# Design review: an antibody Fv against a putative endolysin

The target was a putative endolysin, possibly a single domain of it: MVEINNQRKAFLDMLAWSEGTDNGRQKTRNHGYDVIVGGELFTDYSDHPRKLVTLNPKLKSTAAGRYQLLSRWWDAYRKQLGLKDFSPKSQDAVALQQIKERGALADD

The starting Fv, with heavy chain (HC) and light chain (LC) each numbered sequentially: VH: QVQLQESGPGLVKPSQTLSLTCSFSGFSLSTSRTEIGWIRQPSGKGLEWLAHIFGFGLTVYNPSLKSRLTISKDTSKNQVSLKITSVTAADTAVYFCARLDDEYLKTDSWGQGTLVTVSS VL: DIQMTQSTSSLSASVGDRVTITCRASQSADKYVNWYQQKPGKAVKLLIYWGSTLESGVPSRFSGSGSGTDYTLTISSLQQEDFATYFCQQIQNTPETFGQGTKLEIK

In silico complex, binder last:
């Protein structure tokens, strides 16, 4: 389990609200961690679901999980962070890493 | 209209550092879900992926070359640079930059390439 | 690392022929396979992405199929402008590797 203080948890909850995965309106069995873009759910956390969903005739996406990570982004972060699965803990680890990177870009 | 154009030195001596620039237009790397990557092709041979940089700044390198490669971006100039240190004749190739769309997982726009020759 | 193998380096065909070019991955690429067309002096052109999805503006005579380790590009009725070199690429894992290429030549 990733060790998360109250400030980090509040920020992650805000990100999930902004993504619409944990806002009380999106159907989910696990706080948005199981949401595929378009509203379908997944059950296998061994990896990102990697489903390219057609949202309309001209828009497709692989976004999944609480923070709506693209499969492409997940693949890069999984390798960088040594993650073994797409569990809630792993999803949180990627989100926290992205926050850290945004802070570094803002300082530059 | 998306466009990418490579520029480089043309000729580089062995052991020097090769510097390449990809100048692009028609999209913003910082505000899009895209990457810029570098691919090379030695004469009469196949394509070899070298590196990508994401719009949010993460870099990914071909592990066989990682110790010699640096990819970076200059968002204000719409440019991505690649440096290859300690070049040899094996680094002689046409170098392409290309845009990958993170949503569709497709490399939809390539530059025409720039030839770099490593020779004494 | 995933290696992509195009076992045929050159293929001769005539206008109107049905042509199939194959690509084998050393381990599953999970349909993360793209196909490209390369002509001398021209920018590389994307044909197929996600194993089978036709890129916008590419003629419908081009199609892609396959899953797991085996992928194919098919041209249903070859046209004069289709004589070129064709590459597959996997983007499932880094390094993102290409096949060696298959040159399609006029018979």
């Amino acid at each position: 389990m990733v060790e998360i203080n109250n400030q980090r948890k509040a920020f992650l909850d805000m990100l999930a609200w902004s993504e619409g995965t944990d806002n009380g309106r999106q159907k989910t069995r696990n706080h948005g961690y199981d949401v595929i873009v378009g509203g379908e759910l997944f059950t296998d956390y061994s990896d990102h679901p990697r489903k390219l969903v057609t949202l309309n005739p001209k828009l497709k996406s692989t976004a999944a999980g609480r923070y709506q990570l693209l499969s492409r982004w997940w693949d890069a972060y999984r390798k960088q962070l040594g993650l073994k699965d797409f569990s809630p803990k792993s999803q949180d680890a990627v989100a926290l890493q992205q926050i850290k990177e945004r802070g570094a870009l803002a300082d530059d | 209209q998306v466009q990418l154009q490579e520029s480089g030195p043309g000729l580089v001596k062995p052991s020097q550092t090769l510097s390449l620039t990809c100048s692009f237009s028609g999209f913003s790397l910082s505000t899009s879900r895209t990457e810029i990557g570098w691919i090379r092709q030695p004469s009469g041979k196949g394509l070899e992926w070298l590196a990508h940089i994401f719009g949010f700044g993460l870099t990914v390198y071909n592990p066989s070359l990682k110790s010699r490669l640096t990819i970076s971006k200059d968002t204000s100039k719409n440019q991505v640079s690649l440096k290859i240190t300690s070049v040899t004749a094996a680094d002689t190739a046409v170098y392409f930059c290309a845009r990958l769309d993170d949503e569709y997982l497709k490399t939809d726009s390539w530059g025409q390439g720039t030839l770099v020759t490593v020779s004494s | 690392d995933i290696q992509m193998t195009q076992s045929t380096s050159s293929l001769s065909a005539s206008v109107g022929d049905r042509v199939t070019i194959t690509c084998r991955a050393s381990q599953s690429a999970d349909k993360y396979v793209n196909w490209y067309q390369q002509k001398p002096g021209k920018a590389v052109k994307l044909l197929i992405y996600w194993g089978s999805t036709l890129e916008s503006g590419v003629p419908s005579r081009f199609s892609g199929s396959g899953s797991g380790t085996d992928y194919t590009l098919t041209i249903s009725s070859l046209q004069q402008e289709d004589f070129a070199t064709y590459f597959c690429q996997q983007i499932q894992n880094t390094p993102e590797t290409f096949g060696q290429g298959t040159k399609l030549e006029i018979k």

No experiment underlies the structures or binding outcomes described here; all are computed predictions.

## 1. HC F56K + HC Y104K

Predicted affinity fell sharply with HC F56K + HC Y104K. HC F56, in CDR-H2, had rested against target W73 and Y77, while HC Y104, in CDR-H3, had touched target L59 and K60 and hydrogen-bonded to the backbone of K58 and K60. The variant could not be placed reliably. Losing both rings probably cost packing, and a lysine near target K58 and K60 may have been repelled. The starting Fv remained the current lead.

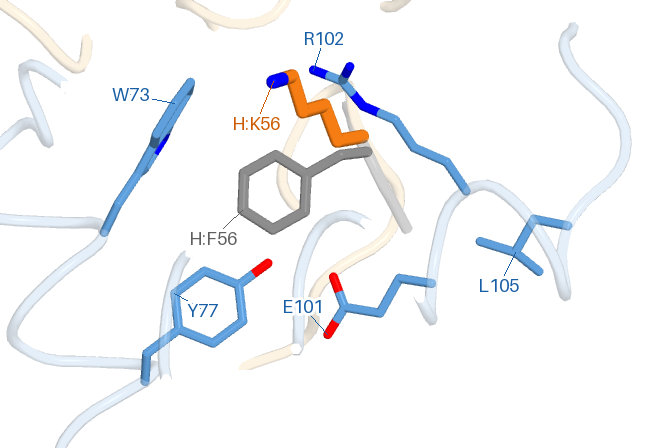
HC F56K with target W73, Y77, E101, R102 and L105, showing the old side chain in gray, the new one in orange and target residues in blue. Each close-up shows one of several predicted models, with close polar atoms joined by dashes; the text follows the consensus of the predictions, so the two can differ.

## 2. HC F56K + HC L58A

HC F56K + HC L58A made a much poorer predicted binder. The two original CDR-H2 residues had together covered W73, A76 and Y77 on one face of a target helix. No dependable model of the new complex emerged, but a charged lysine and a small alanine would plausibly cover this hydrophobic patch less well. Neither mutation was kept.

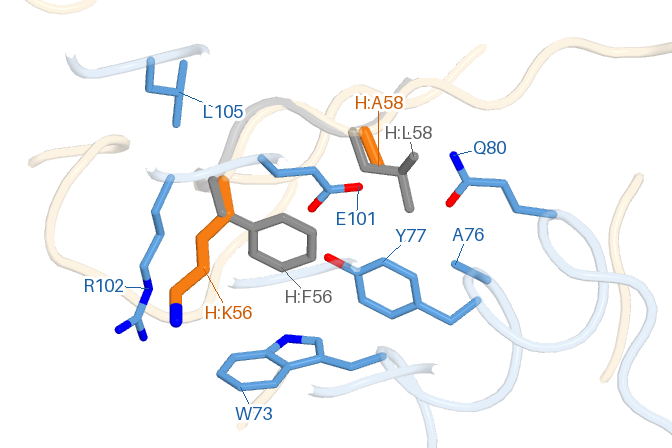
HC F56K + HC L58A laid onto the earlier design's pose, near target W73, A76, Y77 and Q80.

## 3. HC R33K + HC F54R

With HC R33K + HC F54R, predicted affinity decreased greatly. HC R33, in CDR-H1, had leaned on target W73, and HC F54, in CDR-H2, had sat against target R72, W73 and A76. The variant's binding position was uncertain. An arginine beside target R72 was the more obvious chemical mismatch, although its effect could not be separated from that of the milder lysine substitution. The current lead was unchanged.

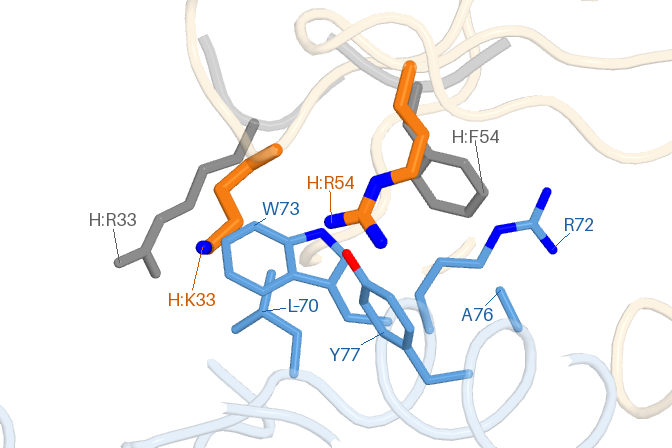
HC R33K + HC F54R superimposed on the earlier design's pose, with target L70, R72, W73, A76 and Y77.

## 4. HC G55S + HC L105Q

Predicted affinity rose with HC G55S + HC L105Q. In CDR-H3, leucine had simply lain against target R72; glutamine preserved that contact and added a hydrogen bond to target S71. This suggested that the site suited a side chain able to combine packing with a polar interaction. HC position 55 had no consistent target contact before or after, though an indirect effect on CDR-H2 remained possible. Both mutations were carried into the new current lead.

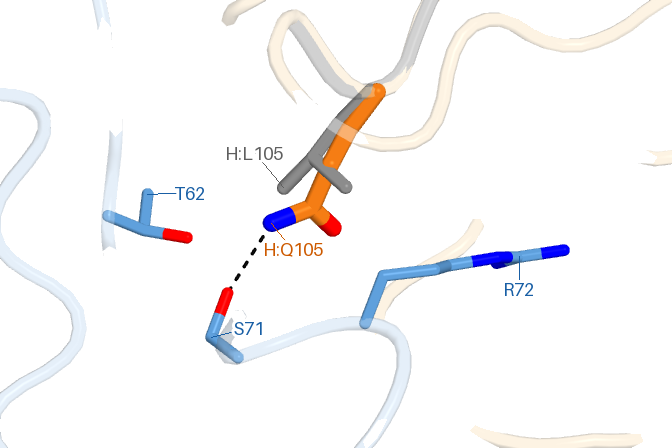
HC L105Q beside target T62, S71 and R72.

## 5. HC F56R + LC N93R

HC F56R + LC N93R gave a poorer predicted binder than design 4. HC R56 still touched target W73, but lost Y77 and lay near target R102. In CDR-L3, where LC N93 had made no lasting contact, arginine formed a salt bridge with target D47 while approaching target R50 and R78. Repulsion at both sites may have outweighed that bridge and new hydrogen bonds from LC Y32 and LC Q92 to target R50. The pair was dropped.

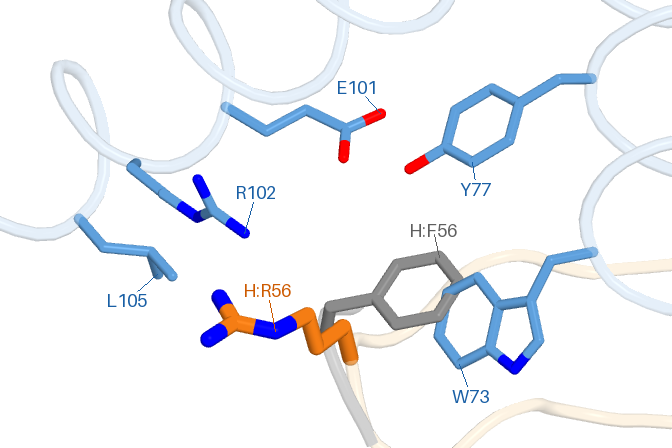
HC F56R among target W73, Y77, E101, R102 and L105.

## 6. HC H52G + HC E103R

A steep fall in predicted affinity followed HC H52G + HC E103R. In the current lead, HC H52 of CDR-H2 hydrogen-bonded to target R72, and HC E103 of CDR-H3 hydrogen-bonded to target S61 and touched L70. The variant had no trustworthy pose. Glycine removed one bonding side chain and arginine reversed the other's charge, so either could have been responsible. Design 4 stayed in place.

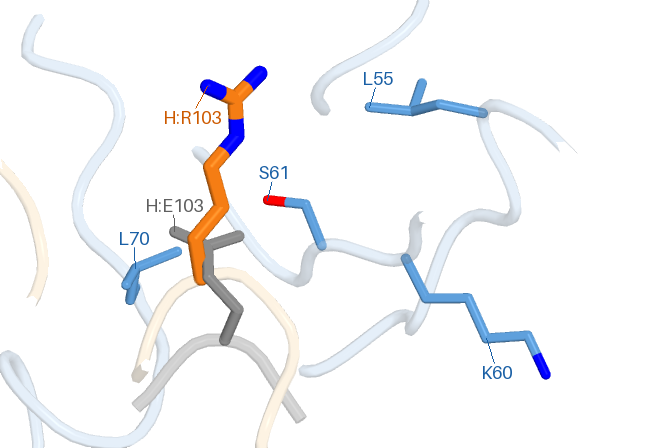
HC E103R with target L55, K60, S61 and L70.

## 7. HC F54L + LC Q92T

The HC F54L + LC Q92T design was a far poorer predicted binder. HC F54 had fitted against target R72, W73 and A76, whereas LC Q92, in CDR-L3, had only grazed target D75. The new contacts could not be established. Leucine preserved hydrophobicity but perhaps could not replace a flat ring beside arginine and tryptophan; the threonine may also have contributed. Both were discarded.

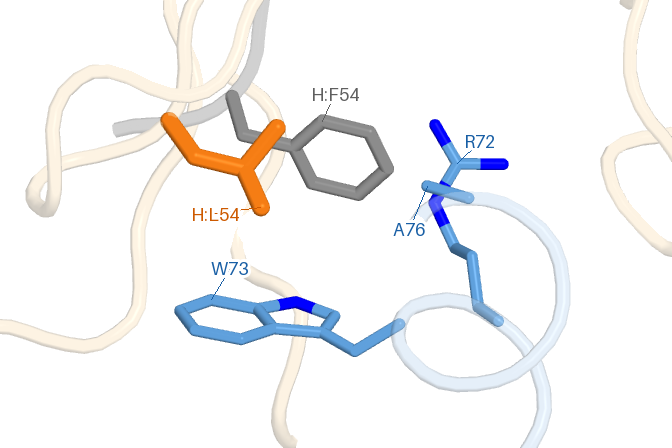
HC F54L next to target R72, W73 and A76.

## 8. HC Q105Y + LC I91V

HC Q105Y + LC I91V increased predicted affinity over design 4. Tyrosine retained glutamine's hydrogen bond to target S71 and its packing against R72. It also pressed against target S71 and added hydrogen bonds to D75 and the backbone of S71 and R72. Its rigid ring and hydroxyl seemed well matched to this polar end of the helix.

In CDR-L3, LC I91 had scarcely reached target R72, whereas valine hydrogen-bonded to it through its own backbone, perhaps because the smaller side chain allowed a closer approach. Elsewhere, HC E103 gained a hydrogen bond to the target T62 backbone and HC Y104 lost one to the target K60 backbone. Neither mutation was tested alone, and both joined the current lead.

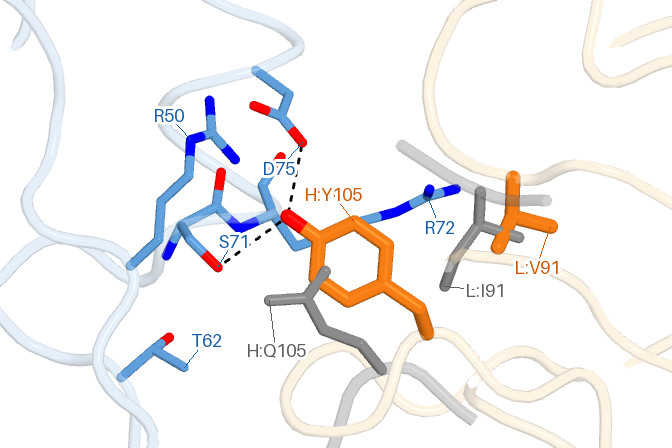
HC Q105Y + LC I91V with target R50, T62, S71, R72 and D75.

## 9. HC F54I + LC V91Y

Predicted affinity fell far below that of design 8 with HC F54I + LC V91Y. Both original residues had engaged target R72, and HC F54 had also met target W73 and A76. No convincing pose was found. Branched isoleucine may have fitted the helix poorly, and a bulky tyrosine may have crowded the place where the LC V91 backbone bonded to target R72. Neither went forward.

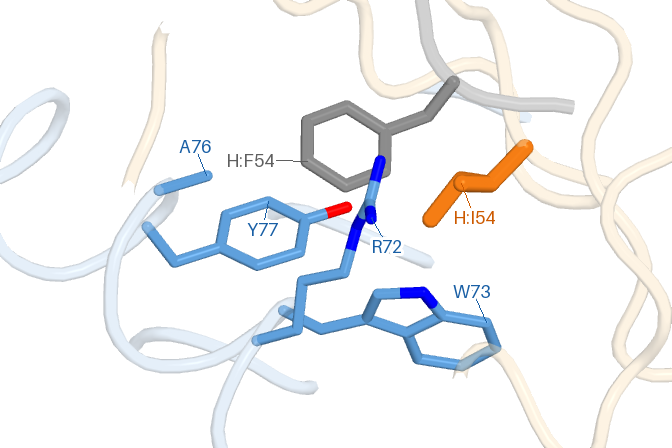
HC F54I alongside target R72, W73, A76 and Y77.

## 10. HC F54L + LC N93R

Combining HC F54L + LC N93R decreased predicted affinity sharply. The ring that had touched target R72, W73 and A76 was removed, along with an asparagine that had brushed target R78. The resulting arrangement was too uncertain to interpret. HC F54L had now fared badly with different partners, which suggested a need for the aromatic ring without proving it. Design 8 remained the current lead.

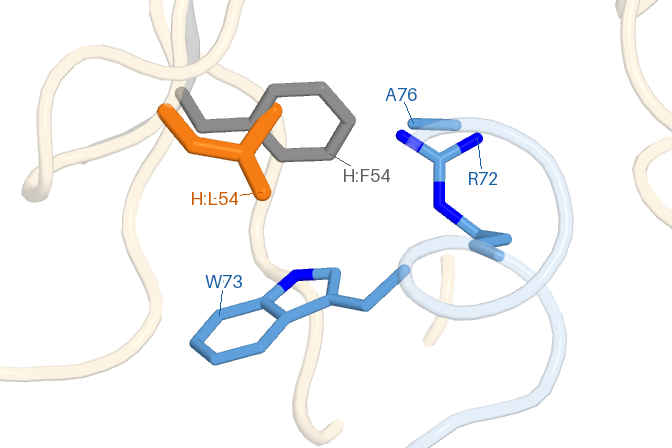
HC F54L in the vicinity of target R72, W73 and A76.

## 11. HC F56R + LC N93R

Repeated on design 8, HC F56R + LC N93R yielded a much poorer predicted binder. This time HC R56 lost the packing against both target W73 and Y77, and again sat near target R102. LC R93 exchanged a faint contact with target R78 for a salt bridge to D47, but lay against the like-charged R50. HC E103 also lost its hold on target S61. These wider losses might explain the larger decline than in design 5. The mutations were not retained.

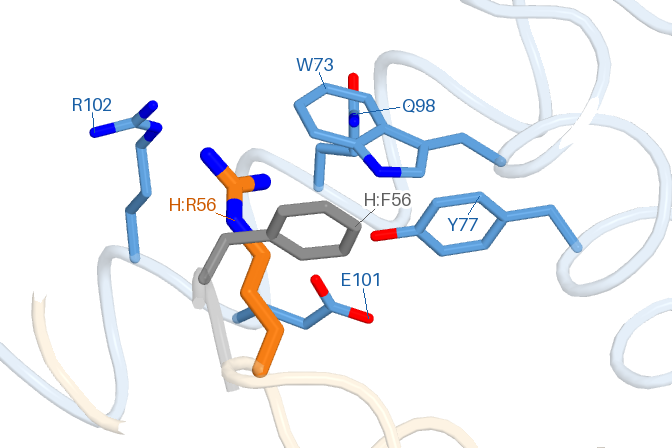
HC F56R with target W73, Y77, Q98, E101 and R102.

## 12. HC F56R + LC T94S

HC F56R + LC T94S brought a large decrease in predicted affinity. LC T94, in CDR-L3, had hydrogen-bonded to target K79 through backbone and side chain, and HC F56 had covered target W73 and Y77. Serine kept a hydroxyl, so replacing the ring with a charge seemed the likelier cause, although there was no reliable structure to confirm it. The current lead stood.

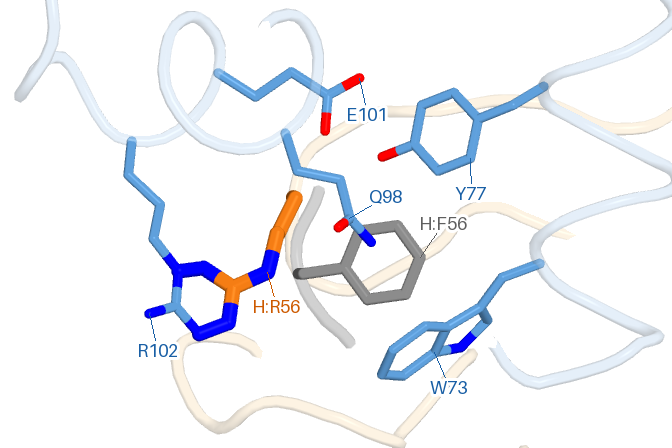
HC F56R shown near target W73, Y77, Q98, E101 and R102.

## 13. LC K31S + LC N93R

Predicted affinity fell with LC K31S + LC N93R. LC position 31, in CDR-L1, made no persistent contact as either residue. LC R93 replaced asparagine's marginal contact with target R78 by a salt bridge to D47 and packing against R50, but its charge lay close to both target arginines. That positive environment may have offset the bridge, and HC E103 also lost its hydrogen bond to target S61. The pair was set aside.

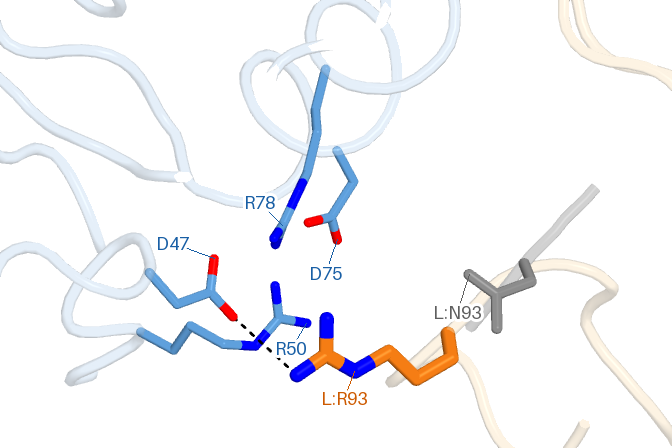
LC N93R among target D47, R50, D75 and R78.

## 14. LC Q92T + LC E96D

LC Q92T + LC E96D produced a far poorer predicted binder. LC position 92 remained peripheral, skimming target R50 as well as D75, and aspartate kept the salt bridge that LC E96 had made from CDR-L3 to target R72. The local contacts did not explain so large a change. The shorter acid may have shifted the Fv, since HC packing was gained at target A76 and Q80 and partly lost at S61, L70 and R72. Design 8 was kept.

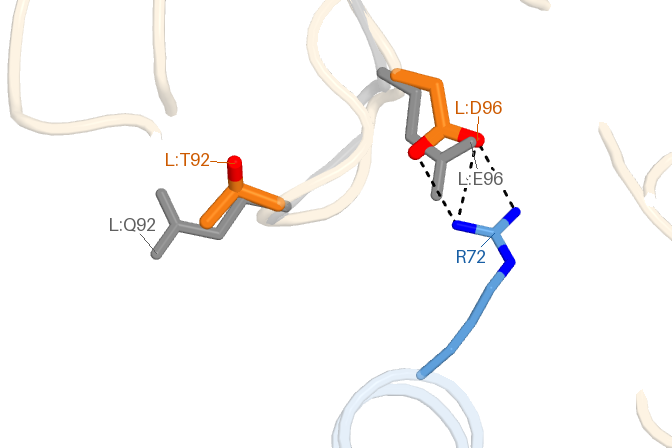
LC Q92T + LC E96D with target R72, the old binder laid onto the new pose.

## 15. HC F56R + HC D102I

With HC F56R + HC D102I, predicted affinity fell steeply. HC D102, in CDR-H3, had nestled against target R72 and W73 and hydrogen-bonded to the latter, while HC F56 had contacted target W73 and Y77. The variant's placement was unresolved. Isoleucine offered neither a side-chain hydrogen bond nor a negative charge, so the pair probably disturbed both polar and aromatic contacts around target W73. Neither mutation was adopted.

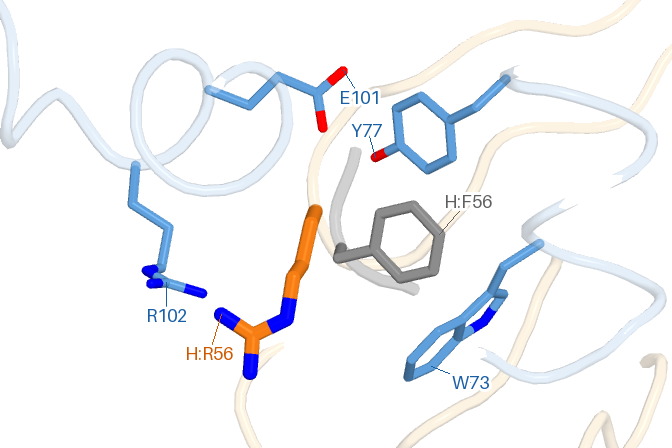
HC F56R beside target W73, Y77, E101 and R102.

## What this target wants from a binder

Design 8 was the best overall, carrying HC G55S + HC L105Y + LC I91V relative to the start. It was a far better predicted binder than the starting Fv, with moderate confidence in its modelled interface.

Its sequence: VH: QVQLQESGPGLVKPSQTLSLTCSFSGFSLSTSRTEIGWIRQPSGKGLEWLAHIFSFGLTVYNPSLKSRLTISKDTSKNQVSLKITSVTAADTAVYFCARLDDEYYKTDSWGQGTLVTVSS VL: DIQMTQSTSSLSASVGDRVTITCRASQSADKYVNWYQQKPGKAVKLLIYWGSTLESGVPSRFSGSGSGTDYTLTISSLQQEDFATYFCQQVQNTPETFGQGTKLEIK

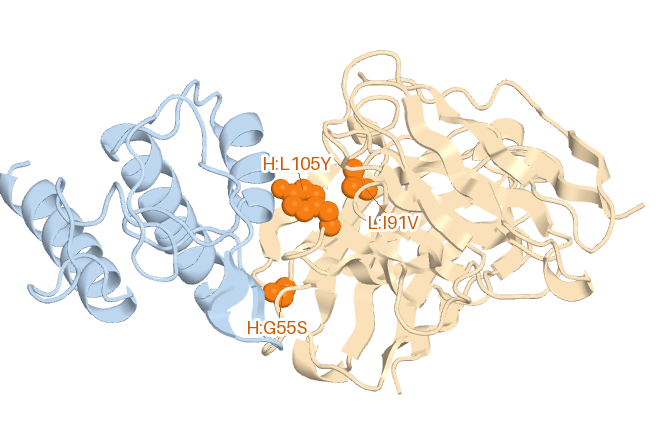
The whole final complex, with the target pale blue, the binder pale orange and side chains that differ from the start as orange spheres.

The predictions favored a binder that surrounded target R72, with salt bridges from HC E35 and LC E96, hydrogen bonds from HC H52 and the LC V91 backbone, and packing from HC L100 and HC D102. Both improvements included a side chain at HC 105 that could pack and hydrogen-bond, with tyrosine reaching target S71, R72 and D75. Along target W73, A76 and Y77, they favored phenylalanine at HC 54 and HC 56, supported by HC L58. Polar contacts from HC E103 to target S61 and from LC T94 to target K79 held the edges.

The predictions disfavored designs with positive charge at HC 54, HC 56, HC 103, HC 104 or LC 93, an aliphatic residue at HC 54 or HC 102, tyrosine at LC 91, or a shorter acid at LC 96. Because every design changed two residues, these preferences for individual positions remained inferences.